Editing a minibinder against yeast SHG1

The target was SHG1 from Saccharomyces cerevisiae, a component of the COMPASS histone methyltransferase complex. Its site was a long, mostly helical surface, with nonpolar side chains bordered by charged ones.

Target sequence: MAYNQEDSKRLSDKYKKEGHFDKLKREILSNPWNNTEENSESFEQALRKRVASTVKEMVNEDEELIFKNRGLTSALIESQLVKDNYLKLGSKMEGDNGDGEKKFDLDVYVRSKLQDPKLLEMIKGQLQETLNSYEEEANGST

Starting binder sequence: MTYEEFIEKFKKEDSPEGKLVLLAEYLLLQDIEKFLKSRIRRFFSDDNEDFKELKKKLKKKNN

Folding the sequences together gives this model.
């Protein structure tokens, strides 16, 4: 079956419906942010803290954001963060000399986790099952 | 990763396995982005300590 835009949508819906995506998401979000330390916080916990810190900094730089409607304020902040692919969620500060915390890059982080051979094998198996199930239901197509 | 970036990468990936990994990556990024947006909105809830502190600071400045 050719993988076009409509197939990617149908396949994603099927993958989610079969519970595979929830398993993958649980693995990624519960993984420690820093695997080199015992008791390191999970990726989900790190995201919560980084969002709060970043929003606080953005409001401190532009205090008029608080006077706007909450929906408008959050939409403006979302737009700003999406604009540079959430790089501001990093803890990088002007004048930071060290390799303290790595610059946060959501795409890089997710991609690095998906390069884990164990996760890759899980994903391949899950999607193959989804493809098999999809083709069995679409037996009228040829 | 934007939808257009995903589609371009999806077309260029030759291996079926690589295409499937790209799909999983895209789905994860979309869901994590939804989570991030939810956390941004919750920052402005009245029970958030950081938001309370910022409101106090701005209230003093304006008064």
């Amino acid at each position: 079956m050719a993988y076009n835009q409509e197939d990617s949508k149908r396949l994603s819906d099927k993958y989610k419906k079969e519970g595979h995506f929830d398993k993958l998401k649980r693995e990624i979000l519960s993984n420690p942010w820093n695997n080199t330390e015992e008791n390191s916080e999970s990726f989900e916990q790190a995201l919560r803290k980084r969002v709060a810190s970043t929003v606080k900094e953005m409001v401190n730089e532009d205090e008029e954001l608080i006077f706007k409607n909450r929906g408008l304020t959050s939409a403006l902040i979302e737009s700003q963060l999406v604009k540079d692919n959430y790089l501001k969620l990093g803890s990088k500060m002007e004048g930071d000399n060290g390799d303290g915390e790595k610059k946060f890059d959501l795409d890089v982080y997710v991609r690095s986790k998906l390069q884990d051979p164990k996760l890759l094998e899980m994903i391949k198996g899950q999607l193959q099952e989804t493809l098999n199930s999809y083709e069995e239901e679409a037996n009228g197509s040829t | 990763m934007t939808y257009e970036e995903f589609i371009e990468k999806f077309k260029k990936e030759d291996s079926p396995e690589g295409k499937l990994v790209l799909l999983a990556e895209y789905l994860l990024l979309q869901d994590i982005e939804k989570f991030l947006k939810s956390r941004i909105r919750r920052f402005f809830s009245d029970d958030n300590e950081d938001f309370k502190e910022l409101k106090k600071k701005l209230k003093k400045k304006n008064n």

The 63-residue binder laid its long second helix along this surface, with further contacts from its first and third helices. All structures and outcomes were computed predictions, with nothing measured at the bench. Each trial was made from, and compared with, the best design so far, called the working design.

1. Changing leucine 28 to isoleucine and arginine 39 to glutamate, both in the binder's second helix, left the prediction about level. Glu39 replaced a like-charge pairing with target Arg48 by a salt bridge. Ile28 still met target Phe21, Leu24 and Val110, but no longer reached the target's Lys25, Ile28 or Leu114. Better charge pairing may have offset poorer packing. Neither edit was kept.

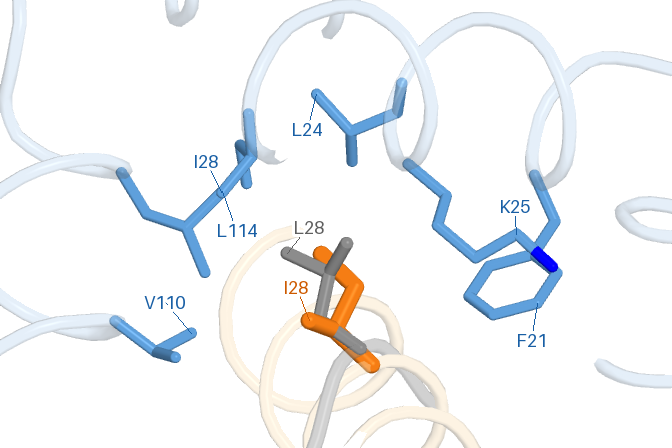
Leucine 28 to isoleucine, with the old side chain gray, the new one orange, and target residues including Phe21, Leu24 and Val110 blue. Throughout, dashed lines are the polar contacts of just the one model drawn; the discussion ignores those that don't recur across predictions.

2. Glutamate 25 to leucine and leucine 36 to methionine, in the same helix, made no appreciable predicted difference. Leu25 gave up a salt bridge to target Arg111 and lay against Val110 as well as Leu114. The flexible Met36 stayed on target Leu47 and Tyr86 while exchanging Leu89 for Val51. These looked like even trades, and the working design stood.

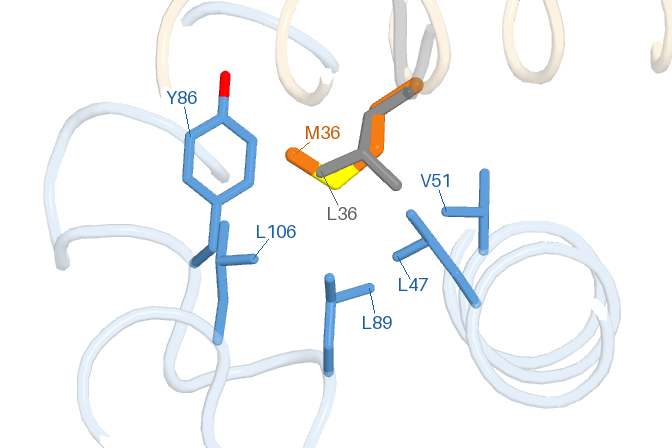
Leucine 36 to methionine among target Leu47, Val51, Tyr86 and Leu89.

3. Glutamate 33 to tyrosine and leucine 36 to isoleucine, midway along the second helix, gave a predicted gain. Glu33 had hydrogen-bonded to target Tyr86; the new ring lost that bond but rested against both Tyr86 and Leu106. Ile36 added target Val51 to the leucine's partners, Leu47, Tyr86 and Leu89. Fuller cover of this nonpolar patch plausibly helped, though neither edit could be credited alone. Both entered the working design.

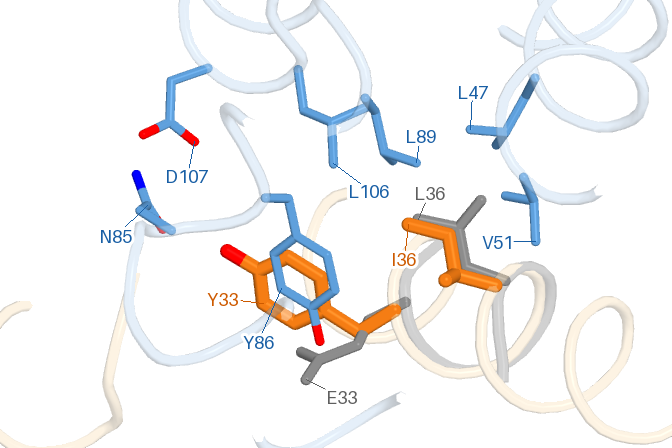
Leucine 36 to isoleucine and glutamate 33 to tyrosine, with target Leu47, Val51, Tyr86 and Leu106.

4. Proline 16 to isoleucine, at the start of the second helix, and aspartate 46 to proline, in the loop after it, brought a slight predicted gain. Ile16 retained the contact with target Tyr3 and extended to Leu131. Pro46 only grazed target Arg70, with which the aspartate had formed a salt bridge. Added nonpolar contact or a stiffer loop may have outweighed that sacrifice. Both edits were carried forward.

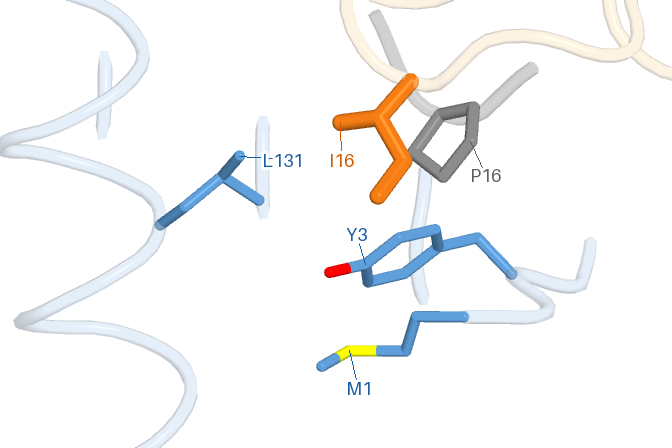
Proline 16 to isoleucine near target Met1, Tyr3 and Leu131.

5. With leucine 27 to tyrosine, in the second helix, the prediction was essentially unchanged. Leucine had touched target Ser12, Lys16 and Phe21, whereas the bulkier tyrosine held only Phe21. This suggested that the contacts with Ser12 and Lys16 mattered little. Leucine stayed.

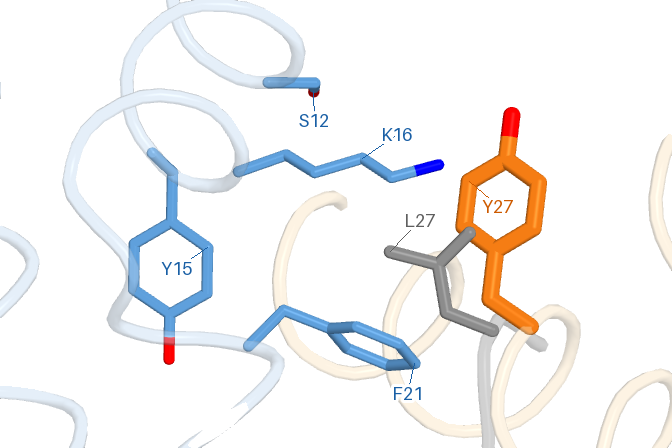
Leucine 27 to tyrosine beside target Ser12, Tyr15, Lys16 and Phe21.

6. Isoleucine 36 to threonine, paired with leucine 58 to lysine in the third helix, came out about even. The smaller, polar Thr36 lost target Leu47, Val51 and Leu89, keeping Tyr86. Lys58 remained against target Glu63 and Ile66, reached Phe67 and hydrogen-bonded to Asn60. A benefit at one position could have masked a cost at the other. The pair was dropped.

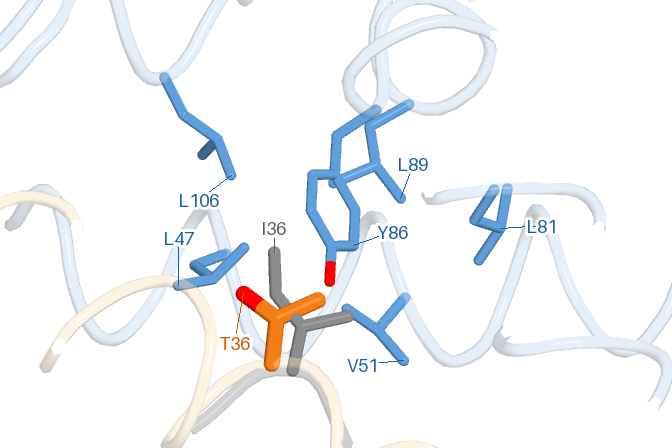
Isoleucine 36 to threonine, with target Leu47, Val51, Tyr86 and Leu89.

7. Leucine 27 to asparagine was a probable predicted loss. Asn27 hydrogen-bonded to target Lys16 and still touched Phe21, but left Ser12. Since tyrosine had also left Ser12 without penalty, the likelier cause was placing a small polar amide against the target's aromatic ring. The working design kept leucine.

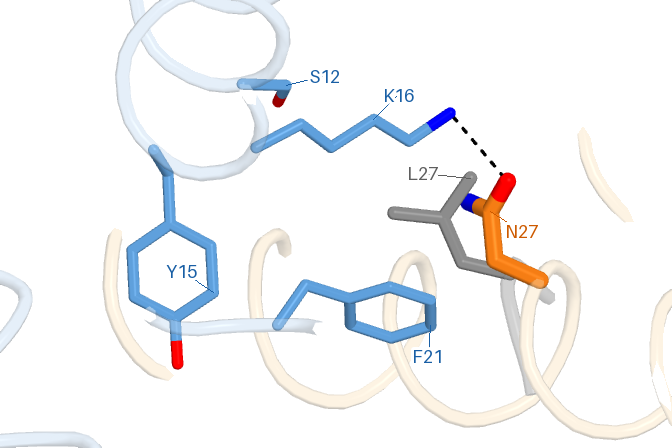
Leucine 27 to asparagine beside target Ser12, Tyr15, Lys16 and Phe21.

8. Leucine 23 to isoleucine, early in the second helix, was predicted to be neutral. Both isomers lay against target Leu11 and Ser12, so this spot seemed indifferent to where the side chain branched. The edit was not adopted.

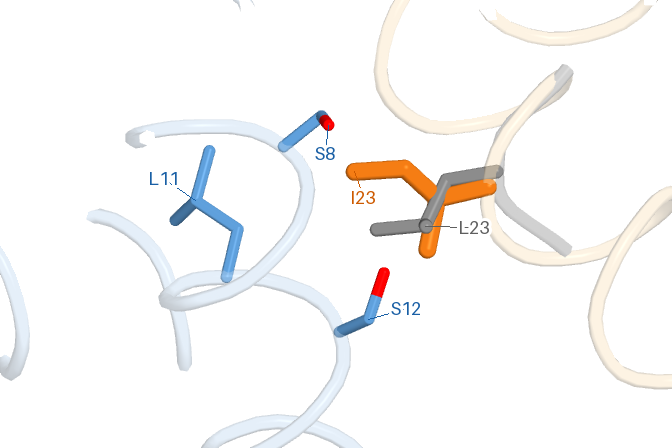
Leucine 23 to isoleucine near target Ser8, Leu11 and Ser12.

9. Valine 21 to tryptophan in the second helix, together with serine 45 to glutamate in the following loop, produced a predicted loss. Trp21 pressed against target Leu114, Leu120 and Ile123, which valine had only brushed. Glu45, like serine, hardly met target Arg70. Elsewhere, binder Glu17 parted from target Lys124, and binder Leu23 from target Leu11. The large ring may have shifted the helix, although its effect was not isolated. Both edits were discarded.

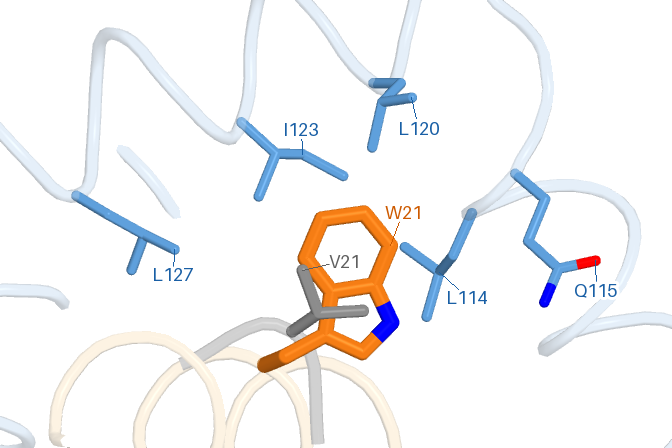
Valine 21 to tryptophan among target Leu114, Leu120, Ile123 and Leu127.

10. Changing isoleucine 40 to histidine, late in the second helix, led to a predicted loss. Isoleucine had sat against target Ser74, Ile77 and Glu78. Histidine kept the first two and hydrogen-bonded to Glu78. That bond presumably did not repay the cost of putting a polar ring where an aliphatic side chain had fitted. Isoleucine remained.

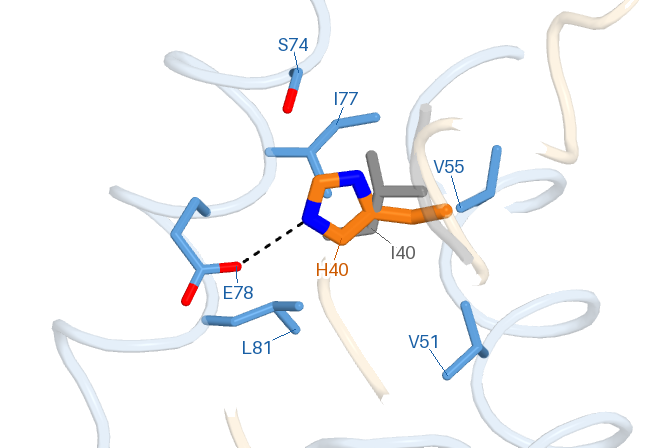
Isoleucine 40 to histidine, with target Ser74, Ile77 and Glu78.

11. Lysine 55 to arginine, in the third helix, scarcely moved the prediction. The positive charge was preserved, while the lysine's contact with target Ile66 became marginal with arginine. That contact appeared to contribute little, and the working design was left alone.

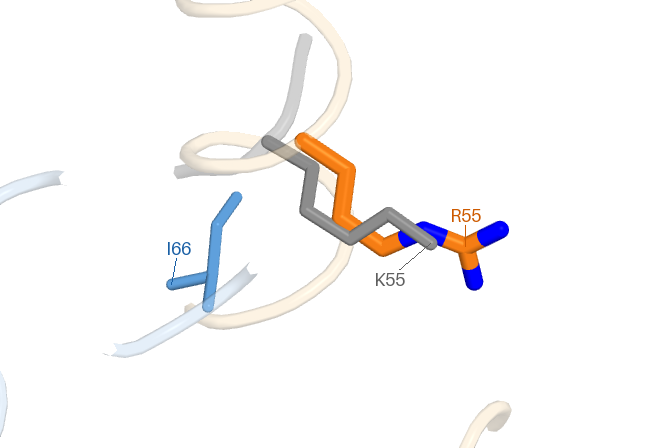
Lysine 55 to arginine next to target Ile66.

12. Valine 21 to phenylalanine and isoleucine 32 to valine, both in the second helix, resulted in a predicted loss. The new ring settled only on target Leu114, while the shorter Val32 kept target Phe43 but lost Leu106. Either edit could have been responsible, though the parallel with trial 9 cast suspicion on aromatic bulk at binder position 21. Neither was retained.

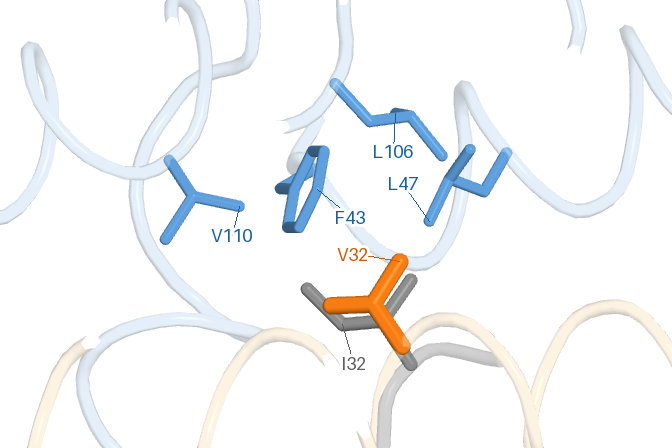
Isoleucine 32 to valine among target Phe43, Leu47, Leu106 and Val110.

13. Leucine 58 to tyrosine, in the third helix, yielded a predicted gain. Tyr58 held target Glu63, exchanged Ile66 for Phe67 and hydrogen-bonded to Asn60, while binder Leu54 picked up target Lys56 and Ile66. A ring with a polar tip seemed to suit this mixed surface. Lysine had made similar contacts in trial 6 without a gain, but alongside another edit, so the hydrogen bond's role remained uncertain. Tyr58 joined the working design.

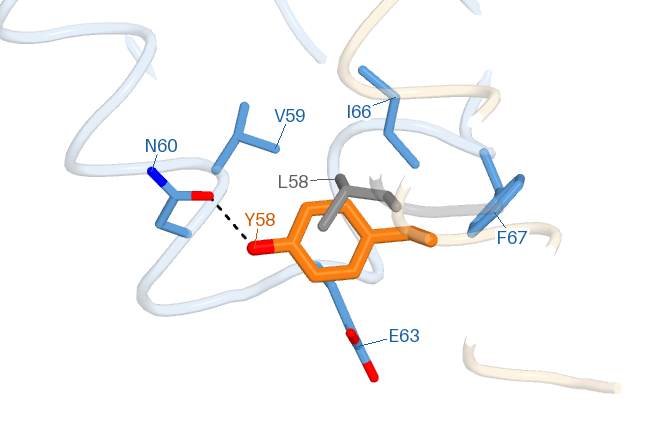
Leucine 58 to tyrosine, with target Asn60, Glu63, Ile66 and Phe67.

14. After leucine 28 to isoleucine and isoleucine 40 to valine, the prediction held steady. Binder position 28 again lost the target's Ile28 and Leu114, while Val40 preserved the contacts with target Ser74, Ile77 and Glu78. Both positions apparently tolerated a modest aliphatic swap. The edits were set aside.

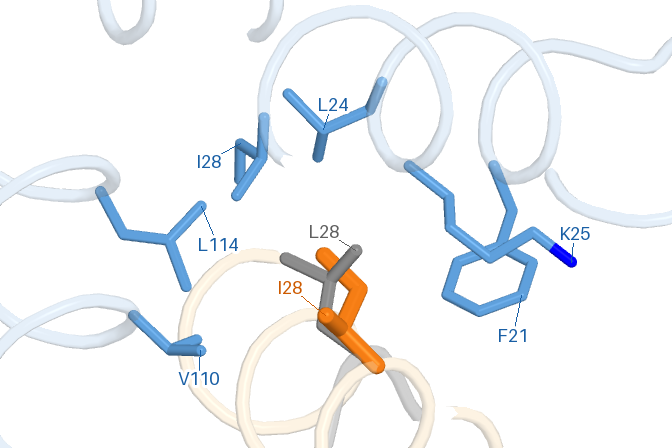
Leucine 28 to isoleucine among target Phe21, Leu24, Lys25, Ile28, Val110 and Leu114.

15. Alanine 24 to leucine, in the second helix, gave a predicted gain. The alanine's methyl group had only skimmed the target's Phe21, Leu24 and Leu114. The longer side chain nestled against target Tyr15, Phe21 and Leu24, probably filling nonpolar space that had been left open. The edit was kept.

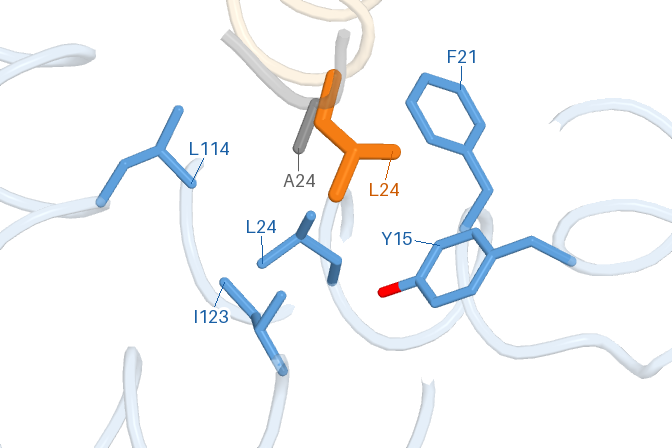
Alanine 24 to leucine, with target Tyr15, Phe21, Leu24 and Leu114.

The design from trial 15 was the best overall, a large predicted gain over the start, with a confidently modelled interface. It carried Ile16, Leu24, Tyr33, Ile36, Pro46 and Tyr58.

Final binder sequence: MTYEEFIEKFKKEDSIEGKLVLLLEYLLLQDIYKFIKSRIRRFFSPDNEDFKELKKKYKKKNN

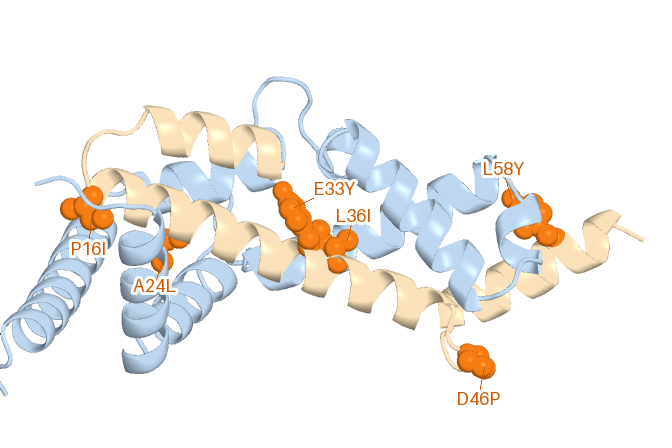
The final complex, with the target pale blue, the binder pale orange and the side chains that differ from the start as orange spheres.

For this target, the predictions favored a long helix with a continuous nonpolar face. Aliphatic side chains at binder positions 24, 27, 28, 29 and 32 covered the region around target Phe21, Leu106 and Val110, with leucine preferred to alanine at 24. Binder Tyr33 and Ile36 were favored as a pair around target Tyr86, and Ile16 with Pro46 slightly so. Binder position 40 suited isoleucine or valine against target Ile77, and position 58 suited tyrosine near target Asn60. Binder Phe35, Phe43 and Phe44 also made broad contacts, and Asp31 and Asp50 formed salt bridges with target Lys25 and Lys56, but none of these was varied.

The predictions argued against histidine at binder position 40 and probably asparagine at 27, even though each added a hydrogen bond. Large aromatics at 21 also looked unfavorable, though they were tried only alongside glutamate at 45 or valine at 32, which may have shared the blame.